User: The target is 2-amino-4-hydroxy-6-hydroxymethyldihydropteridine pyrophosphokinase from Cellvibrionales.

Target sequence (residues unprefixed): MSTAFIALGSNLCNPESQVEKALCSIDTHDAIKLEKVSAFYESLAVGPGFQPNYCNAVAKITTPLTAQKLLEALQKVEKHQGRQRGKKWAARTLDLDILMYDELVITRGELLLPHPRMHQRAFVLKPLSDLLTKNYIINNESIASLLEKCKDQSKVKYIRRYELKTRRSF

Starting antibody Fv (chains H: and L:, each numbered sequentially): VH: QVQLVESGGGVVQPGRSLRLSCAASGFTFSSHEMHWVRQAPGKGLEWVAVIEDDGSKKYYTDSVKGRFTISRDNSKNTLYLQMNTLRAEDTAVYYCARLDFTVKSTKNGLEHVWGKGTTVTVSS VL: DIQMTQSPSSLSASVGDRVTITCRASQSIIFSLNWYQQKPGKAPKLLIYAASRLQSGVPSRFSGSGSGTDFTLTISSLQPEDFATYYCQQVLNFPLTFGGGTKVEIK

Backbone model:
Amino acid sequence: MSTAFIALGSNLCNPESQVEKALCSIDTHDAIKLEKVSAFYESLAVGPGFQPNYCNAVAKITTPLTAQKLLEALQKVEKHQGRQRGKKWAARTLDLDILMYDELVITRGELLLPHPRMHQRAFVLKPLSDLLTKNYIINNESIASLLEKCKDQSKVKYIRRYELKTRRSF
Amino acid sequence: QVQLVESGGGVVQPGRSLRLSCAASGFTFSSHEMHWVRQAPGKGLEWVAVIEDDGSKKYYTDSVKGRFTISRDNSKNTLYLQMNTLRAEDTAVYYCARLDFTVKSTKNGLEHVWGKGTTVTVSS
Amino acid sequence: DIQMTQSPSSLSASVGDRVTITCRASQSIIFSLNWYQQKPGKAPKLLIYAASRLQSGVPSRFSGSGSGTDFTLTISSLQPEDFATYYCQQVLNFPLTFGGGTKVEIK
């Protein structure tokens, strides 16, 4: 059994509902146990043009799947949720990223671990600190210290708690 | 105890062929992708080729595509490099290597294994 | 293919000196960079993986930094056994290209 942390994000079609649907899909997967979920956070879209704000969360899971098989399972959730919006071509209603998988360091291929940009993203670090603590060390630096360096920290606001309603044992 | 031993190097004329072998011992050969890396005299390292653990996928550097074939026999714990249509610029020491790109435990890091190399000289 | 440009090609230094070697990728390789040490007649030895992570058994005077396209290997206080040639290698995508090497010589 391995422990992994999954980042969830959506900025389309009721983003909180999209994140909730993804959590349900992950929890109902035969080989994934959803252990804990962070609060939901809103992150402000910046950059060229107007984009809707994001809903962001982090989930802690346990699984017998390999890191690569877990990635494949999460990609199926992304595709299924895009299809349920009624548009085959719709992109990015839901983003699911593996942040960490046990102590693995993977430096080649489609899946890189730890996630190479999580240390720069307040919308990842804030919900991740709900599950670990601000003193937890990533890349030889605490989450608190990393958050101080993030340019987007002031653009990430707490929305609400998420209550984990369904529990399963393997 | 973990060991890679290359053989099959030698002096050949341009246009000829050589087959390099690499005998592996002390680890589960069939669980690892295997690499060839070469180094021309007085020059830097050049990655040449890789073969996946089951032999299903192979990749090559551009300068050897179509001329070199990497292969393996997991029953004999042996890696091969068939080098056809050899050129003067293929002159190098050829290293067999087990190169890992995933750390499972920070205690051990990446467990790379290199052979001592075998020399190929292509000259007229 | 991703080109790896390594600087300098050689340097002279004394024991105790701080030595810095740089490596630049032609496109982002994120953190997928290894550093190796090679002594004459020997196979390369891995020093640093994932740009900044120290390989098991490598002295702490070696450190790596950088991400994206620009990377640095630092030896904080050069020792007699550190006179060697150093290579970076991008490991994100095939072909797994090496830098041209940096020969560190005794002054």

All structures and binding outcomes here are predictions, with no affinity measurements behind them.

What happens with H:phenylalanine 101 to tyrosine and H:threonine 106 to serine?

Model: In CDR-H3, H:Phe101 hydrogen-bonds through its backbone to target Thr107 and rests against Arg108, while H:Thr106 grazes Glu103. The predicted effect is positive, and this mutant becomes the baseline. H:Tyr101 keeps those contacts and adds Ile106, H:Ser106 hydrogen-bonds to Glu103, and H:Thr102 reaches Leu104. Either the extra packing or the new polar contact could be responsible.

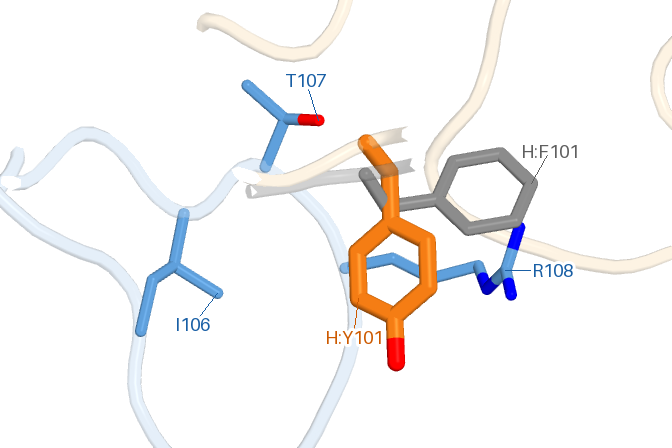
H:phenylalanine 101 to tyrosine beside target Ile106, Thr107 and Arg108, with the old side chain gray, the new one orange and the target blue. Only one of the repeated predictions is pictured each time, with dashes for its possible hydrogen bonds; the discussion ignores those that don't recur across predictions.

User: What about H:tyrosine 101 to asparagine, L:serine 52 to threonine and L:leucine 96 to methionine?

Model: H:Tyr101 lies against Ile106 and Arg108 and bonds to Thr107. L:Ser52 skims Asn139 and Asn140, and L:Leu96 skims Arg108. The mutant outperforms the baseline in silico and replaces it. H:Asn101 retains Thr107 and Arg108 but gives up Ile106, H:Thr102 leaves Leu104, and both light-chain positions remain marginal. The contacts don't explain the gain, though a ring at H:101 appears dispensable.

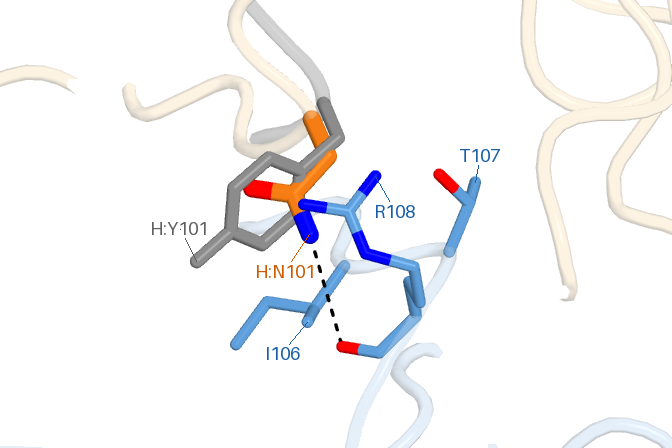
H:tyrosine 101 to asparagine, with target Ile106, Thr107 and Arg108.

User: And H:valine 103 to phenylalanine with L:arginine 53 to tyrosine?

Model: H:Val103 pairs backbones with target Val105 and nestles against it, while L:Arg53 touches Val105 and Pro114. The pair is predicted to impair binding severely, so the baseline stands. No reliable complex emerges. New rings converging on Val105 may crowd the backbone pairing.

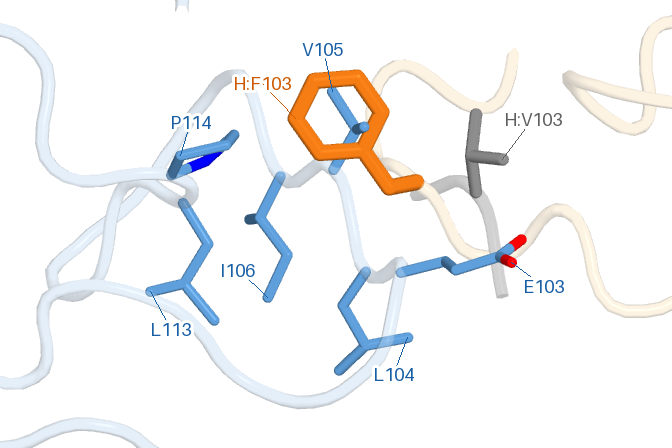
H:valine 103 to phenylalanine, overlaid on the baseline pose near target Val105 and Pro114.

User: How do H:asparagine 101 to serine and L:phenylalanine 31 to tyrosine fare?

Model: H:Asn101 engages Thr107 and Arg108, and L:Phe31 in CDR-L1 sits against Thr107, Leu112, Leu113 and Pro116. This mutant underperforms in silico and is set aside. H:Ser101 keeps the backbone bonds but loses Arg108. L:Tyr31 leaves Leu112 and hydrogen-bonds to the backbone of Leu113 and Pro114, while L:Thr52 bonds to Asn139. The added hydrogen bonds perhaps fail to repay the lost packing.

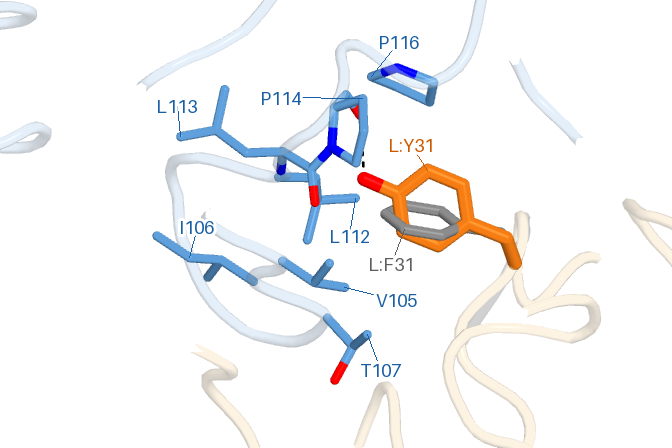
L:phenylalanine 31 to tyrosine, with target Thr107, Leu112, Leu113, Pro114 and Pro116.

User: What of H:asparagine 101 to tyrosine plus H:threonine 102 to phenylalanine?

Model: H:Asn101 meets Thr107 and Arg108, and H:Thr102 leans on Ile106. The predicted effect is negative, leaving the baseline unchanged. H:Tyr101 regains Ile106, H:Phe102 also touches it, and L:Thr52 bonds to Asn139. No lost contact accounts for the decline. Tyrosine is tolerated in an earlier baseline, so adjacent rings competing for Ile106 are one possible cause.

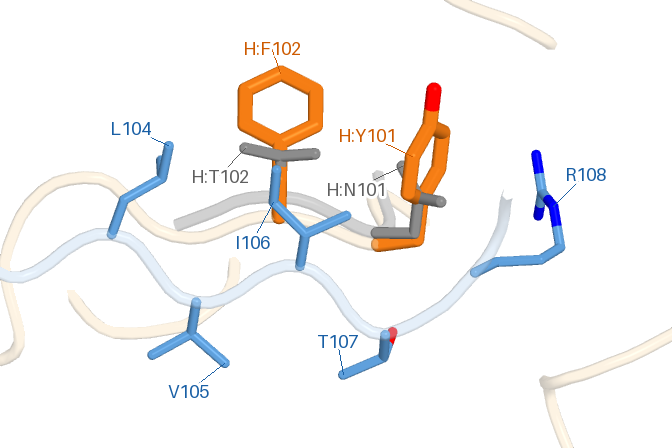
H:asparagine 101 to tyrosine and H:threonine 102 to phenylalanine, along target Leu104 to Arg108.

User: Suppose we take L:phenylalanine 31 to methionine and L:alanine 50 to leucine?

Model: L:Phe31 covers Thr107, Leu112, Leu113 and Pro116, while L:Ala50 in CDR-L2 brushes Val105 and Thr107. The mutant underperforms badly in silico and is dropped. Its placement is too uncertain to read contacts. Methionine may replace the flat ring poorly, or leucine may not fit where alanine does.

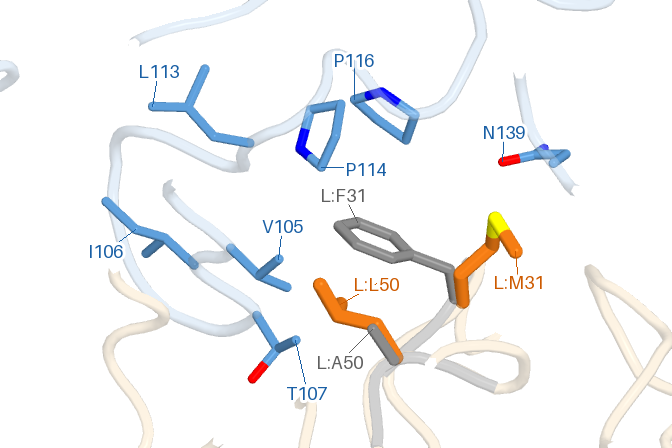
L:phenylalanine 31 to methionine and L:alanine 50 to leucine, superimposed on the baseline pose near target Val105, Thr107 and Pro116.

User: What follows from H:asparagine 101 to aspartate and L:leucine 92 to methionine?

Model: H:Asn101 holds Thr107 and Arg108, which L:Leu92 in CDR-L3 only grazes. The predicted effect is strongly negative, so neither substitution stays. No dependable pose is found. Aspartate might seem suited to Arg108, but H:Glu33 already pairs with that arginine, and partly burying another acid could be costly. The methionine may also contribute.

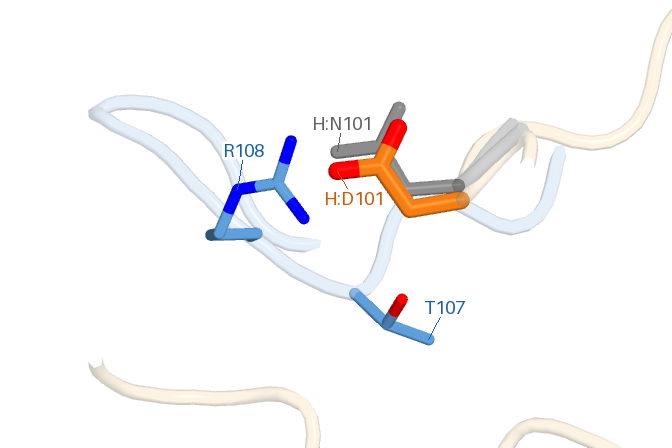
H:asparagine 101 to aspartate, placed on the baseline pose beside target Thr107 and Arg108.

User: How about H:glutamate 33 to tyrosine with H:serine 106 to valine?

Model: H:Glu33 in CDR-H1 forms a salt bridge with Arg108, and H:Ser106 hydrogen-bonds to Glu103. These substitutions are predicted to impair binding sharply and are discarded. The complex cannot be modelled with confidence. Tyrosine lacks the charge and valine the hydroxyl, so both polar anchors probably suffer.

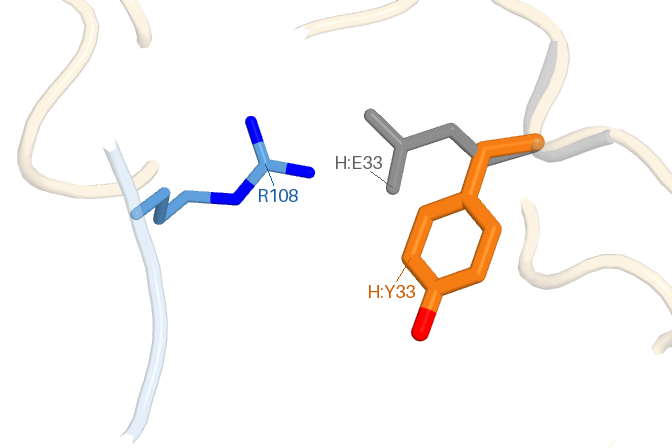
H:glutamate 33 to tyrosine, overlaid on the baseline pose at target Arg108.

User: And H:glutamate 33 to tryptophan, H:valine 103 to tryptophan and L:arginine 53 to tyrosine?

Model: H:Glu33 pairs with Arg108, while H:Val103 and L:Arg53 both meet Val105, the latter also touching Pro114. In silico, the mutant greatly underperforms the baseline, which is kept. No credible pose remains. It plausibly combines a lost salt bridge with crowding around Val105.

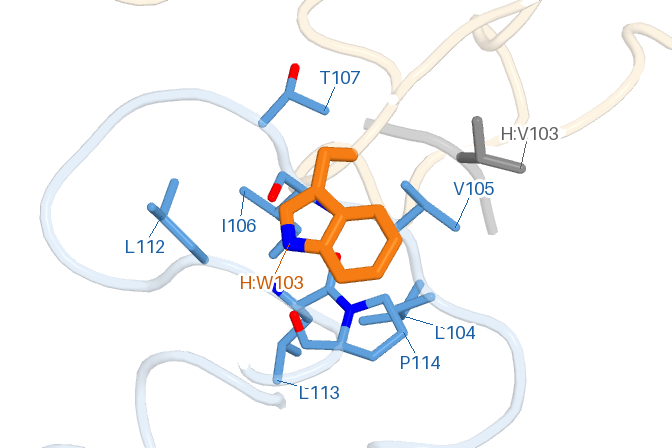
H:valine 103 to tryptophan, laid onto the baseline pose near target Val105, Leu113 and Pro114.

User: What do H:glutamate 33 to arginine and H:serine 106 to threonine do?

Model: The existing residues bond to Arg108 and Glu103, respectively. The predicted effect is heavily negative, and the baseline holds. The binder finds no settled position. Since the starting design accommodates H:Thr106, the likelier cause is H:Arg33, which would face Arg108 with a like charge.

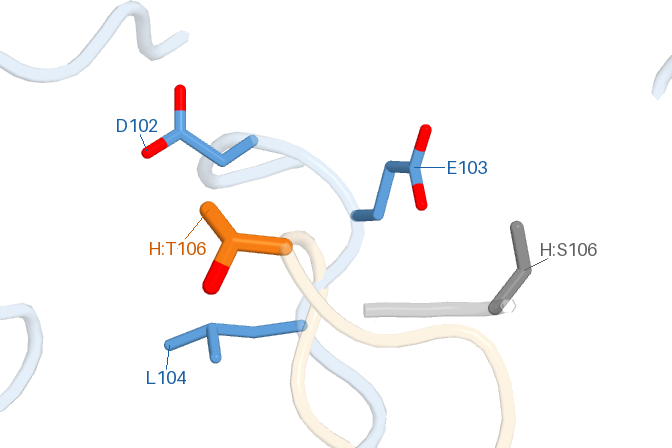
H:serine 106 to threonine, superimposed on the baseline pose beside target Asp102, Glu103 and Leu104.

User: What about H:lysine 104 to glutamate, H:serine 105 to arginine and H:serine 106 to leucine?

Model: H:Lys104 lies along target Leu104, H:Ser105 skims Glu103, and H:Ser106 hydrogen-bonds to it. Together the substitutions are predicted to impair binding greatly, and none is retained. There is no trustworthy pose to inspect. Glutamate brings negative charge near an acidic stretch, and replacing both serines adds bulk and removes hydroxyls, any of which could unseat CDR-H3.

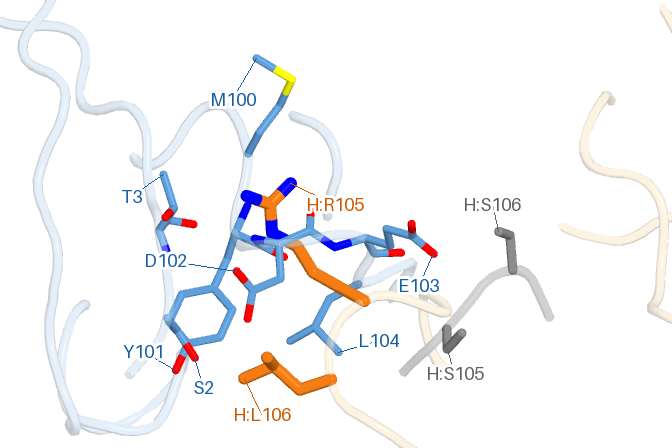
H:serine 106 to leucine and H:serine 105 to arginine, placed on the baseline pose near target Asp102, Glu103 and Leu104.

User: How do L:isoleucine 30 to phenylalanine and L:threonine 52 to phenylalanine fare?

Model: L:Ile30 rests on Pro116, and L:Thr52 just reaches Asn140. This mutant outperforms the baseline in silico and takes its place. L:Phe30 spans Leu112, Pro116 and Arg117, and L:Phe52 lies against Asn139 and Asn140. L:Phe31 trades Thr107 and Leu113 for His119, while L:Arg53 leaves Pro114. Rings can lie flat on prolines and amides, so broader coverage probably helps, though neither substitution can be credited alone.

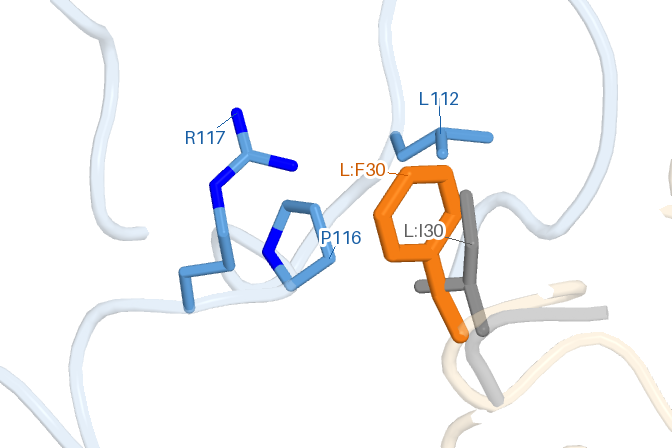
L:isoleucine 30 to phenylalanine, with target Leu112, Pro116 and Arg117.

User: And L:phenylalanine 30 to aspartate, L:tyrosine 49 to threonine and L:phenylalanine 94 to tyrosine?

Model: L:Phe30 covers Leu112, Pro116 and Arg117, framework L:Tyr49 brushes Val105, and L:Phe94 presses against Arg108. The predicted effect is severely negative, so the baseline remains. No convincing arrangement results. Even with Arg117 nearby, aspartate probably suits the leucine and proline surface poorly, although the other substitutions may share the blame.

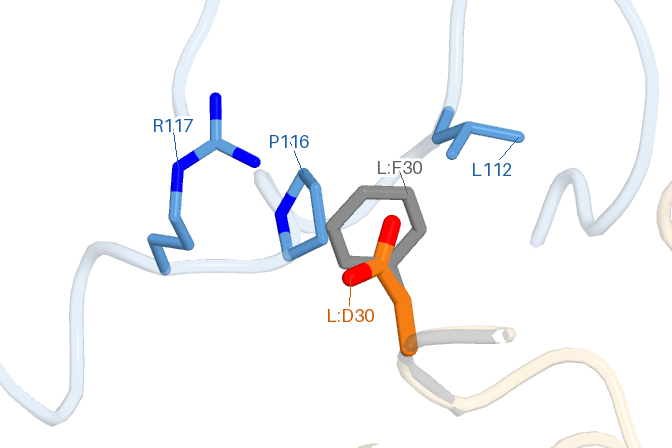
L:phenylalanine 30 to aspartate, overlaid on the baseline pose at target Leu112, Pro116 and Arg117.

User: What happens with H:asparagine 101 to tryptophan, H:valine 103 to isoleucine and H:lysine 104 to tyrosine?

Model: H:Asn101 bonds to Thr107 and, in this baseline, to the Arg108 backbone. H:Val103 pairs with Val105, and H:Lys104 touches Leu104. The mutant underperforms by a wide margin in silico and is not kept. Its pose is unreliable. Enlarging all these side chains at once may prevent the close approach that backbone pairing needs.

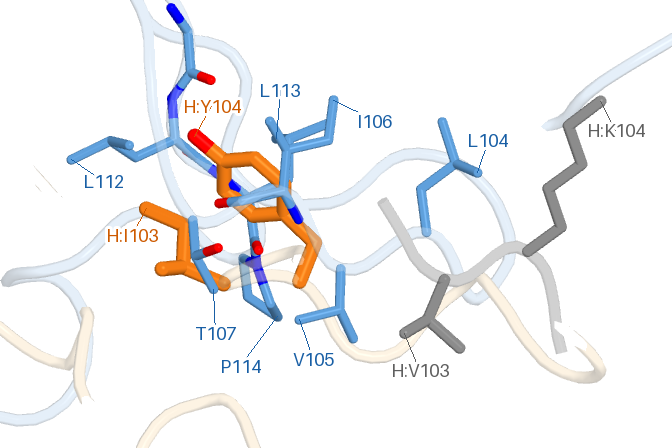
H:lysine 104 to tyrosine and H:valine 103 to isoleucine, laid onto the baseline pose along target Leu104 to Thr107.

User: What of L:arginine 53 to asparagine with L:valine 91 to histidine?

Model: L:Arg53 lies against Val105, and L:Val91 grazes Thr107 and Arg108. The pair is predicted to impair binding markedly, and the baseline stays. L:His91 hydrogen-bonds to Thr107, but L:Asn53 has no lasting target contact. H:Asn101 loses its bond to the Arg108 backbone, and H:Thr102 shifts from Ile106 to Leu104. Asparagine is probably too short, and histidine may disturb the neighboring CDR-H3.

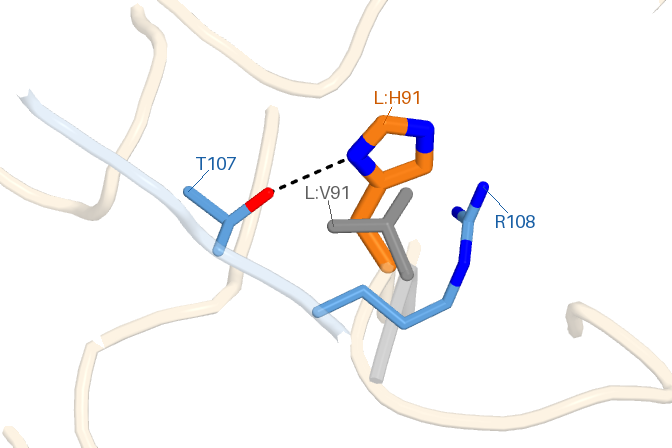
L:valine 91 to histidine, with target Thr107 and Arg108.

User: Which design is best overall, and what does this target want?

Model: The best carries H:Asn101, H:Ser106, L:Phe30, L:Phe52 and L:Met96. It far outperforms the starting design in silico, with a confidently modelled interface.

Its sequence: VH: QVQLVESGGGVVQPGRSLRLSCAASGFTFSSHEMHWVRQAPGKGLEWVAVIEDDGSKKYYTDSVKGRFTISRDNSKNTLYLQMNTLRAEDTAVYYCARLDNTVKSSKNGLEHVWGKGTTVTVSS VL: DIQMTQSPSSLSASVGDRVTITCRASQSIFFSLNWYQQKPGKAPKLLIYAAFRLQSGVPSRFSGSGSGTDFTLTISSLQPEDFATYYCQQVLNFPMTFGGGTKVEIK

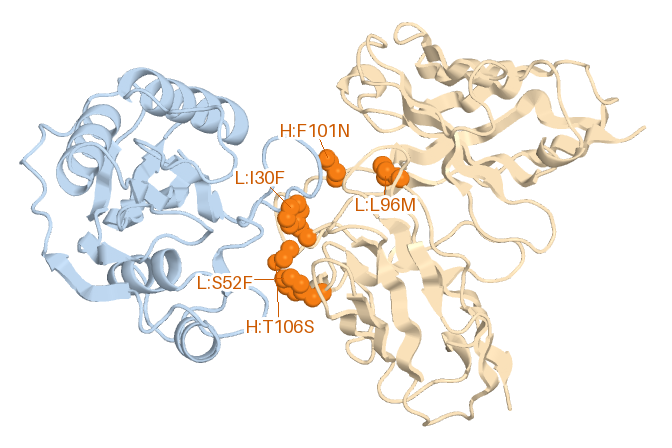
The whole final complex, with the target pale blue, the binder pale orange and side chains differing from the start as orange spheres.

The predictions favor a CDR-H3 that runs along the target loop from Leu104 to Arg108, pairing backbones through H:Val103 and H:Asn101. They favor neutral asparagine at H:101, compact side chains at H:102 and H:103, and H:Lys104 against Leu104. Serine is preferred at H:106, though its Glu103 bonds are not among the final design's main contacts. Arg108 is best met by acidic H:Glu33 and aromatic L:Phe94.

On the light chain, they favor phenylalanines at L:30 and L:31 over the patch around Pro116, and at L:52 against Asn139 and Asn140. L:Ser32 supplies a hydrogen bond to Thr107, L:Leu92 covers Leu112, and the long L:Arg53 reaches Val105.

Because substitutions come in groups, the warnings are inferences: avoid removing or reversing the charge at H:33, adding bulk around Val105, placing acids at L:30 or H:101, and trading established packing for new hydrogen bonds.